User: A phenylalanine, close to a pair of histidines, stands out in the binding site of this target, a VOC domain-containing protein from Bacteroidota.

Target sequence: MRKIEHIGIAVKNLETSNQLFEKLLGTPAYKMEEVASEGVKTSFFMNGPNKIELLEATNPDSPIAKFLEKKGEGIHHIAFDVEDIVSEIARLKEEGFTVLNETPKKGADNKLVAFLHPKGTNGVLVELCQEIRE

Starting minibinder: GEDDEDEEAEEELEELMIAFMFMFRPFMRYFEQKLEKLLESGEGDDEKVEKLLEEMEQEMQEIYQEFLEKMEEYQQ

Modelled complex:
Amino acid sequence: MRKIEHIGIAVKNLETSNQLFEKLLGTPAYKMEEVASEGVKTSFFMNGPNKIELLEATNPDSPIAKFLEKKGEGIHHIAFDVEDIVSEIARLKEEGFTVLNETPKKGADNKLVAFLHPKGTNGVLVELCQEIRE
Amino acid sequence: GEDDEDEEAEEELEELMIAFMFMFRPFMRYFEQKLEKLLESGEGDDEKVEKLLEEMEQEMQEIYQEFLEKMEEYQQ
Repeated sequence: MRKIEHIGIAVKNLETSNQLFEKLLGTPAYKMEEVASEGVKTSFFMNGPNKIELLEATNPDSPIAKFLEKKGEGIHHIAFDVEDIVSEIARLKEEGFTVLNETPKKGADNKLVAFLHPKGTNGVLVELCQEIRE
Repeated sequence: GEDDEDEEAEEELEELMIAFMFMFRPFMRYFEQKLEKLLESGEGDDEKVEKLLEEMEQEMQEIYQEFLEKMEEYQQ
């Protein structure tokens, strides 16, 4: 693990939480994005080298809606930037963590991504991300 | 409940399902970004768009298969 790349926070209402986090962080969201197929709308905030993502469900079938029903508002996932995701997956499996997608998958912003089962990380979904160099 | 182990196992399974449902978001974001770039550049011919859609379908199927494998582990 090199650094925290971002923290995702499940919220009930982006308009309200955007105002709250603008006050907290001292800067407005720099981007908002909706992934309609997955029922997730996201506001993005910068905090130094790290990002804060506020996540709102846009329909009841969204994983964020399911999370909110079970756990309420709060930290949904933490993403760690890694230098070599294949090596990190192997190391984490040796340490006893459950990796959900053992083959890294392409993600947004030119990244490879993998996720750990939240059971092994105190109920927090852990994401690993590696920047793809071309 | 009388059987805390069954209740704990059901909670772990639900967390697994929610986590796998969320995993599709970064992959859909990837494909949406690539599609947008193809269309904005004017270089997105039908062959390039079709290849991108085929890649998306394949990767989504791989995620679904990993989910099924993990689900079987919990149901044994």

How do the two meet?

Advisor: That phenylalanine is target F115. The binder's first helix lies across it, while the second reaches target residues such as N101 and K105. Every structure and outcome here reflects how a prediction model sees the interface, and none is a laboratory measurement. Each mutant is built on the best design so far and replaces it only by coming out ahead.

User: What does L16→Q + M23→S do to the binder?

Advisor: Binder L16 rests against target H117, and M23 against target L100, N101 and F115. Predicted binding is greatly reduced. The mutant cannot be placed reliably, possibly because two polar replacements remove too much hydrophobic surface.

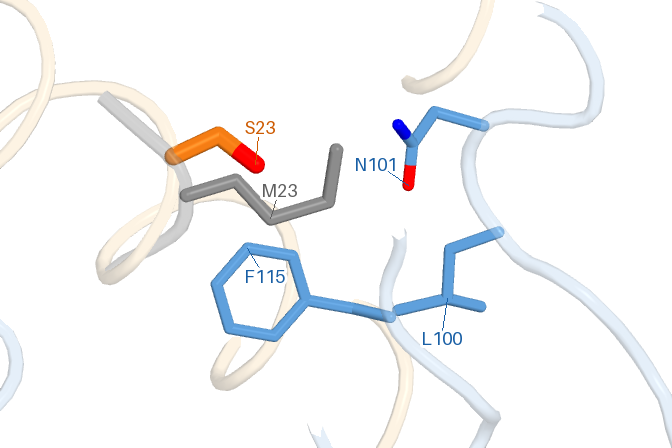
M23→S laid onto the earlier pose, with the old side chain gray, the new one orange, and target L100, N101 and F115 blue. Here and below, any dashes link polar atoms that lie close in one sampled model; only those that persist from model to model count as bonds in the text.

User: And F20→L + M23→W?

Advisor: Both binder residues touch target L100, with M23 also reaching N101 and F115. This mutant scores far below the start and has no dependable pose. Serine may be too small at position 23 and tryptophan too bulky, though neither is tested alone.

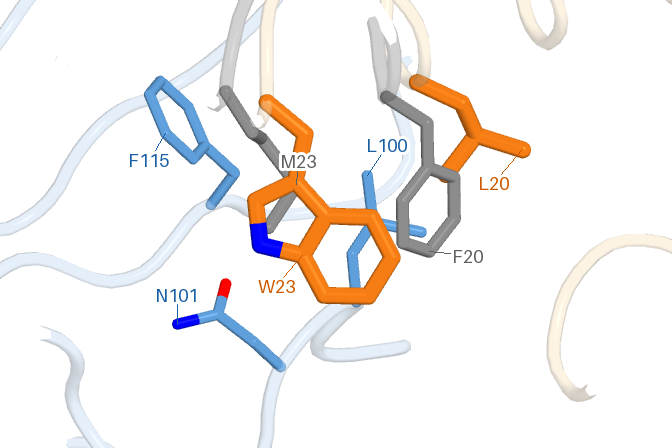
M23→W and F20→L beside target L100, N101 and F115.

User: What about F27→Y + E59→I?

Advisor: Binder F27 lies against target K105 and K106, which E59 only grazes. The modelled interface deteriorates. Y27 adds hydrogen bonds to target N101 and the V113 backbone, and I59 meets K105, but binder E55 loses its salt bridge to target K106 and binder F24 leaves target E38. Those losses may outweigh the gains.

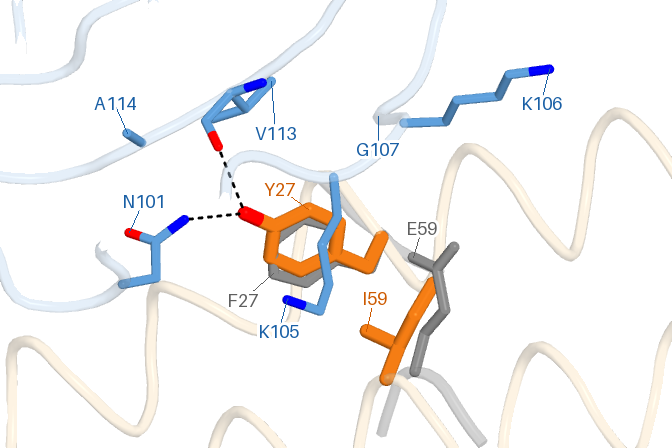
F27→Y and E59→I with target N101, K105, K106 and V113.

User: How does R29→Q + E66→Q fare?

Advisor: Binder R29 forms salt bridges with target E33 and D109 and touches V35, F44 and A108, while binder E66 meets target N101. The pair comes out behind in the prediction. Q29 hydrogen-bonds to target E33, and Q66 still touches N101. Removing a positive charge between acidic residues is the likelier cost.

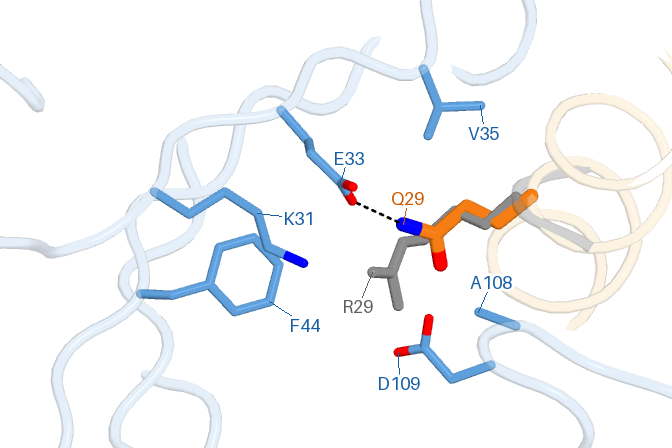
R29→Q among target E33, V35, F44, A108 and D109.

User: What happens with I18→M + R25→Y + F27→V?

Advisor: Binder I18 touches target P63 and K66, and F27 touches K105 and K106. Binder R25 meets target V40, hydrogen-bonds to T42 and pairs with E53. Predicted binding is improved, making this the best design so far. Y25 gives up the salt bridge but keeps the T42 bond and covers both V35 and V40, while M18 retains K66 and V27 retains K105. An aromatic ring with a hydroxyl plausibly suits valines beside a threonine, but the credit cannot be divided.

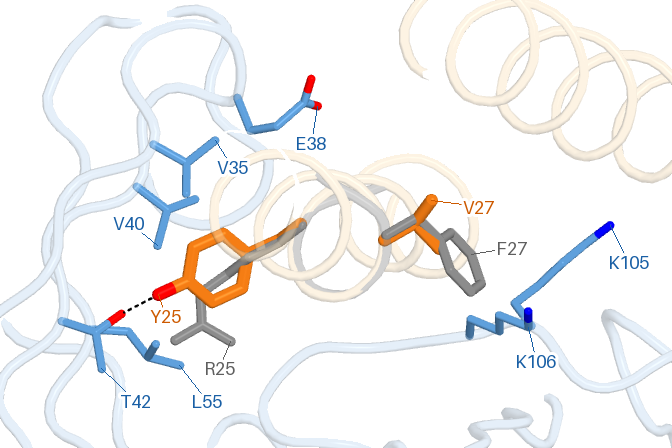
R25→Y and F27→V with target V35, V40, T42 and K105.

User: And E12→L + F24→M + Q33→E?

Advisor: Binder E12 pairs with target K119, F24 touches target E38, and Q33 hydrogen-bonds to target D109. Predicted binding is unchanged. L12 touches K119 without a salt bridge, and M24 still meets E38. The binder's new E33 keeps a bond to the D109 backbone but sits near the like charges of target E33 and D109, which seems tolerated in this combination.

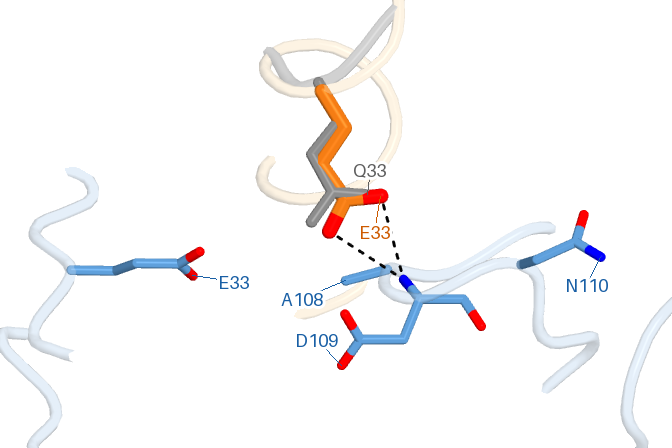
Q33→E near target E33, A108 and D109.

User: What comes of E14→D + F22→R + R29→N?

Advisor: Binder E14 pairs with target K70, and R29 with target E33 and D109. Binder F22 nestles among target L55, P63, I64, H76, H77 and F115. The mutant falls far behind in the prediction, with no trustworthy placement. Putting a charge in a largely hydrophobic pocket is a likely cause, perhaps compounded by losing R29.

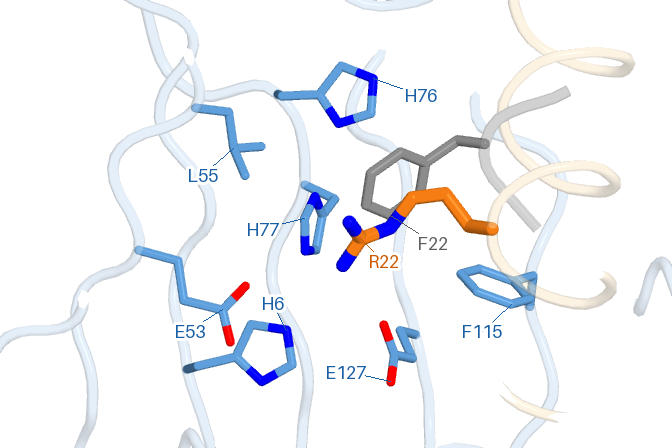
F22→R among target L55, H76, H77 and F115.

User: What does E12→L + K70→H do?

Advisor: Binder E12 pairs with target K119. Binder K70 pairs with target E102, touches L100 and hydrogen-bonds to the V99 backbone. The mutant scores level with the best design so far. L12 stays against K119, and H70 bonds to the backbones of both V99 and L100, which may help offset the two lost salt bridges.

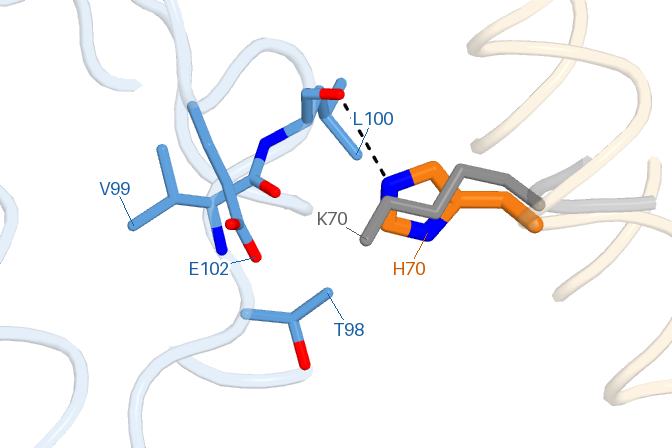
K70→H beside target V99, L100 and E102.

User: How about F22→M + E59→L?

Advisor: Binder F22 occupies the pocket by target F115, and E59 now forms a salt bridge with target K105. These mutations are expected to reduce affinity. M22 reaches target P63, H76 and L125 but misses L55, I64, H77 and F115, and L59 touches K105 without pairing charges. The pocket probably prefers a ring, although the lost salt bridge may contribute.

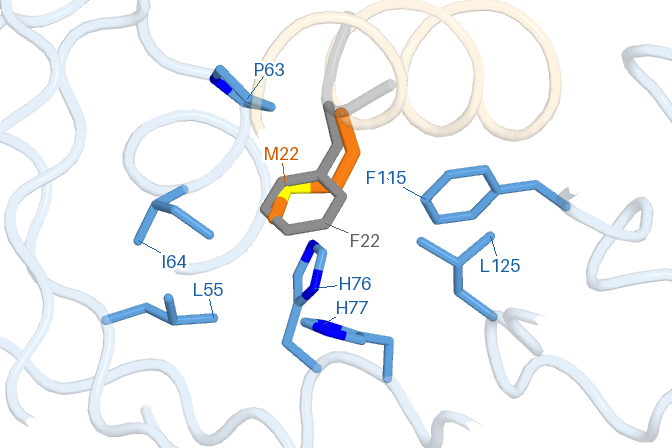
F22→M among target P63, H76, H77, F115 and L125.

User: And E15→D + E66→I?

Advisor: Binder E15 pairs with target K71, while binder E66 touches target N101 and pairs with K105. The modelled interface holds steady. D15 forms salt bridges with both target K70 and K71, and I66 keeps the N101 contact. A shorter acid apparently serves these lysines about as well.

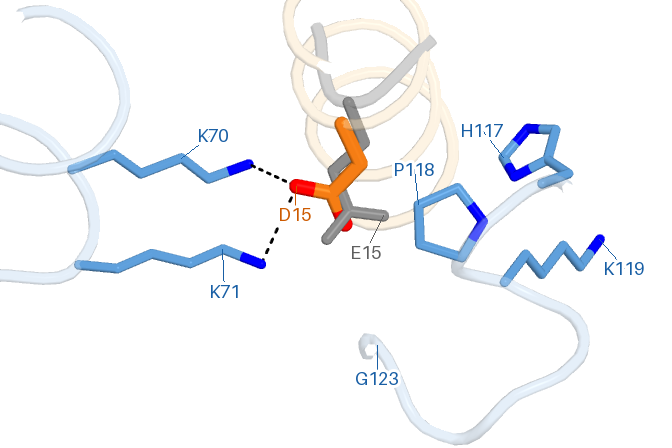
E15→D near target K70, K71 and P118.

User: What about E11→I + E66→T?

Advisor: Binder E11 only brushes target K70, and E66 meets target N101 and K105. Predicted binding stays about the same. I11 finds no lasting contact, and T66 hardly reaches target L100 and N101, suggesting that neither original acid is essential.

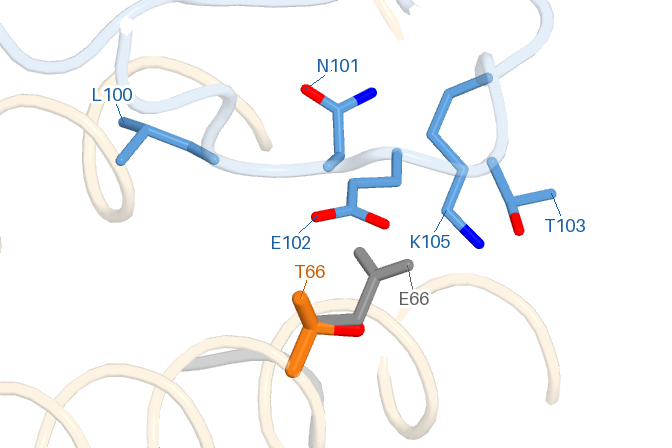
E66→T near target L100, N101 and K105.

User: How does F24→M + Y74→Q fare?

Advisor: Binder F24 touches target E38, while Y74 rests on target H117 and hydrogen-bonds to it. This mutant comes out ahead in the prediction, and both mutations are carried forward. M24 still meets E38, and Q74 only grazes H117. The contacts do not explain the gain.

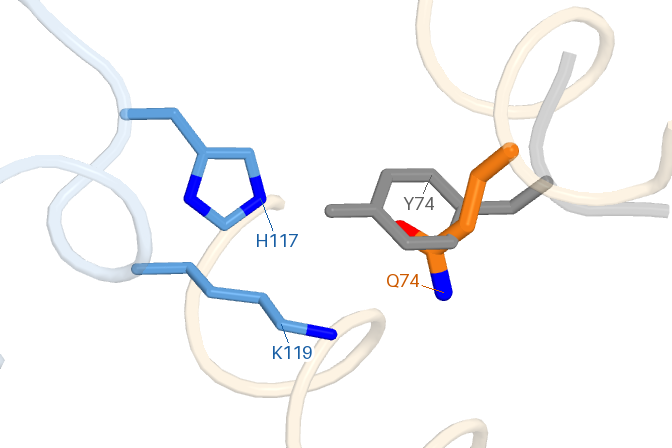
Y74→Q beside target H117 and K119.

User: What happens with E54→A + E62→I?

Advisor: Binder E54 has no consistent target contact, and E62 pairs with target K105. No change in affinity is expected. A54 stays clear of the target and I62 scarcely reaches K105. Binder M23 picks up target L100 and K105, perhaps making up for the salt bridge.

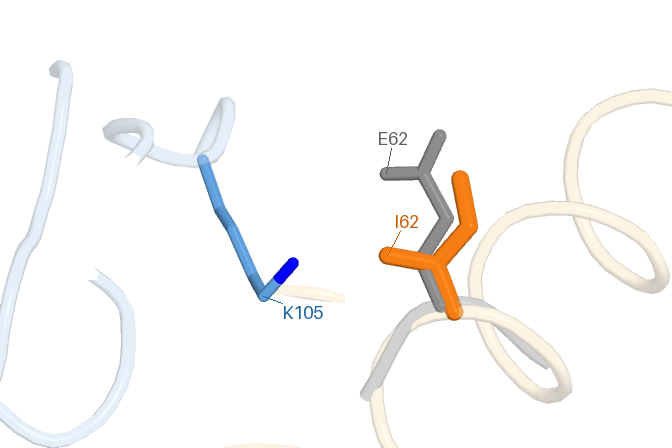
E62→I beside target K105.

User: And P26→E + E66→L?

Advisor: Binder P26 lies on target F115 and shares a backbone hydrogen bond with A108. Binder E66 touches target N101 and pairs with K105. The modelled interface improves, and this becomes the best design so far. E26 keeps the F115 contact, though it loses the A108 bond and approaches the like charge of target E127. L66 stays on N101, while binder A19, F22 and Y25 gain target P118, L125 and E38, respectively, and F22 leaves L55 and P63. Removing a proline may let the helix settle more favorably, but neither mutation is tested alone.

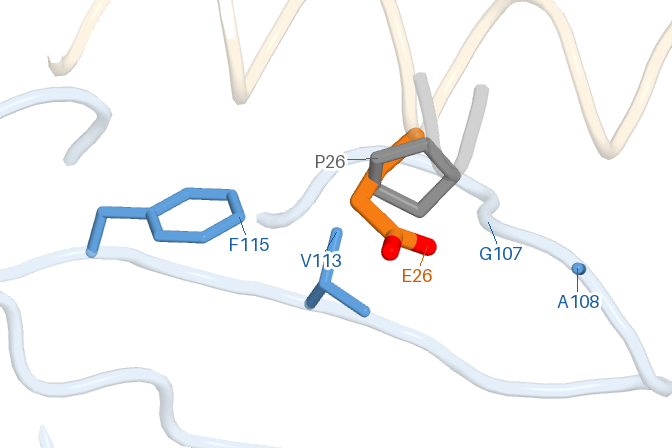
P26→E with target G107, A108, V113 and F115.

User: What comes of F20→Y + L66→I?

Advisor: Binder F20 rests on target L100, and L66 on target N101. The mutant scores below the best design so far. Y20 keeps L100 and bonds to its backbone, but I66 only skims the target. The contact between binder A19 and target P118 disappears, as does a hydrogen bond from binder E32 to target S37. The added bond may come at the cost of fit elsewhere.

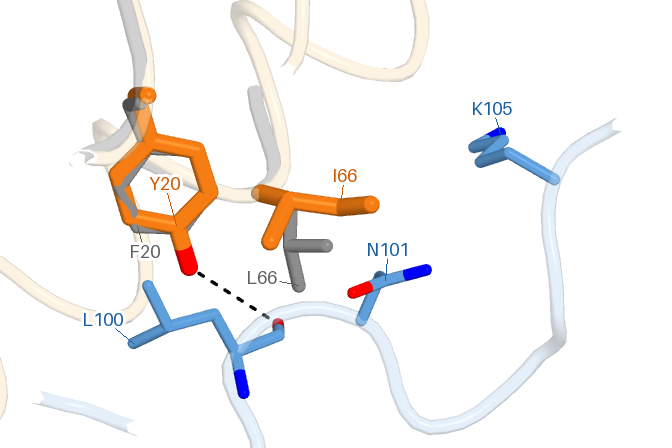
L66→I and F20→Y with target L100, N101 and K105.

User: What about E15→Q + L66→I?

Advisor: Binder E15 pairs with target K71, and L66 touches target N101. Predicted binding is unchanged. Q15 trades its salt bridge for contact with target P118, and I66 again makes little contact. Since isoleucine is tolerated here, F20→Y is the likelier cause of the previous decline.

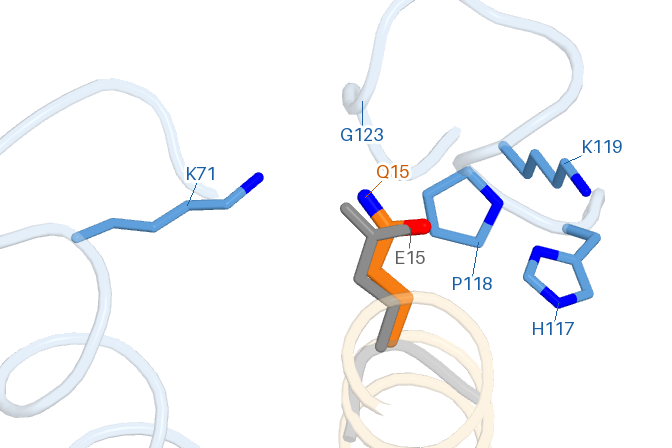
E15→Q near target K71 and P118.

User: How does L16→F + M21→N fare?

Advisor: Binder L16 now only brushes target L100 and H117, while M21 lies against target P63 and K66. Predicted binding is reduced. F16 makes fuller contact with L100 and H117, but N21 loses K66 and scarcely reaches P63. A short polar side chain probably cannot cover the proline ring and lysine stem as methionine does.

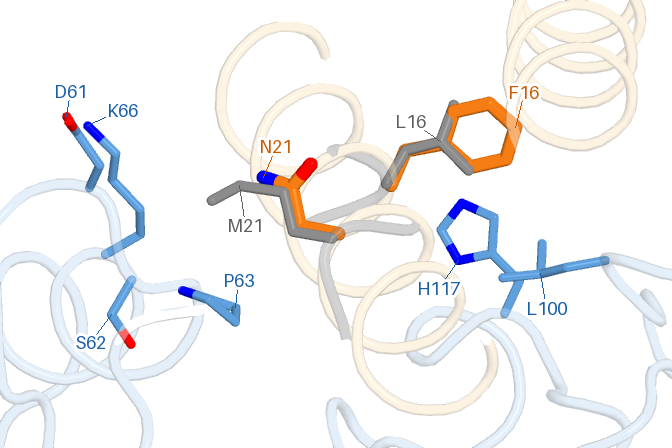
M21→N and L16→F with target P63, K66, L100 and H117.

User: And E32→Q + Q74→Y?

Advisor: Binder E32 touches target V35 and hydrogen-bonds to S37, and Q74 now hydrogen-bonds to target H117. The two designs come out even in the prediction. Q32 keeps V35 and bonds to the target E34 backbone, while Y74 rests on H117. Restoring tyrosine has no evident cost here, so glutamine may not be essential at 74.

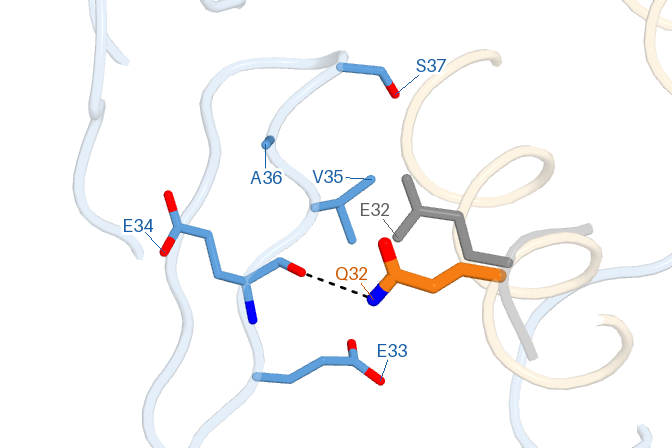
E32→Q beside target E34, V35 and S37.

User: Which design is best overall?

Advisor: It carries I18→M + F24→M + R25→Y + P26→E + F27→V + E66→L + Y74→Q. It scores far above the start, and its interface is predicted with confidence.

Final sequence: GEDDEDEEAEEELEELMMAFMFMMYEVMRYFEQKLEKLLESGEGDDEKVEKLLEEMEQEMQEIYQLFLEKMEEQQQ

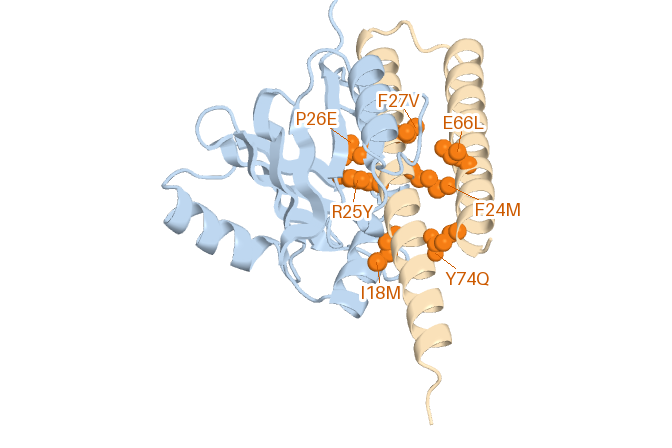
The whole final complex, with the target pale blue, the binder pale orange and the side chains that differ from the start as orange spheres.

User: What does this target want from a binder?

Advisor: The predictions favor a helix with a hydrophobic center: phenylalanine at binder position 22 against target H76, H77, F115 and L125, methionines at 21 and 23, and phenylalanine at 20 on target L100. They also favor arginine at 29, between target E33 and D109. Tyrosine at 25, glutamate in place of proline at 26 and valine at 27 all belong to improved mutants, though none is tested alone.

The edges look more forgiving, since salt bridges from binder positions 12, 15, 62, 66 and 70 are each lost in some mutant with no predicted cost. The changes to avoid, all judged from combined mutations, are a charge or loss of the ring at 22, a very small or very bulky residue at 23, a short polar one at 21, a neutral amide at 29, and tyrosine at 20 or 27.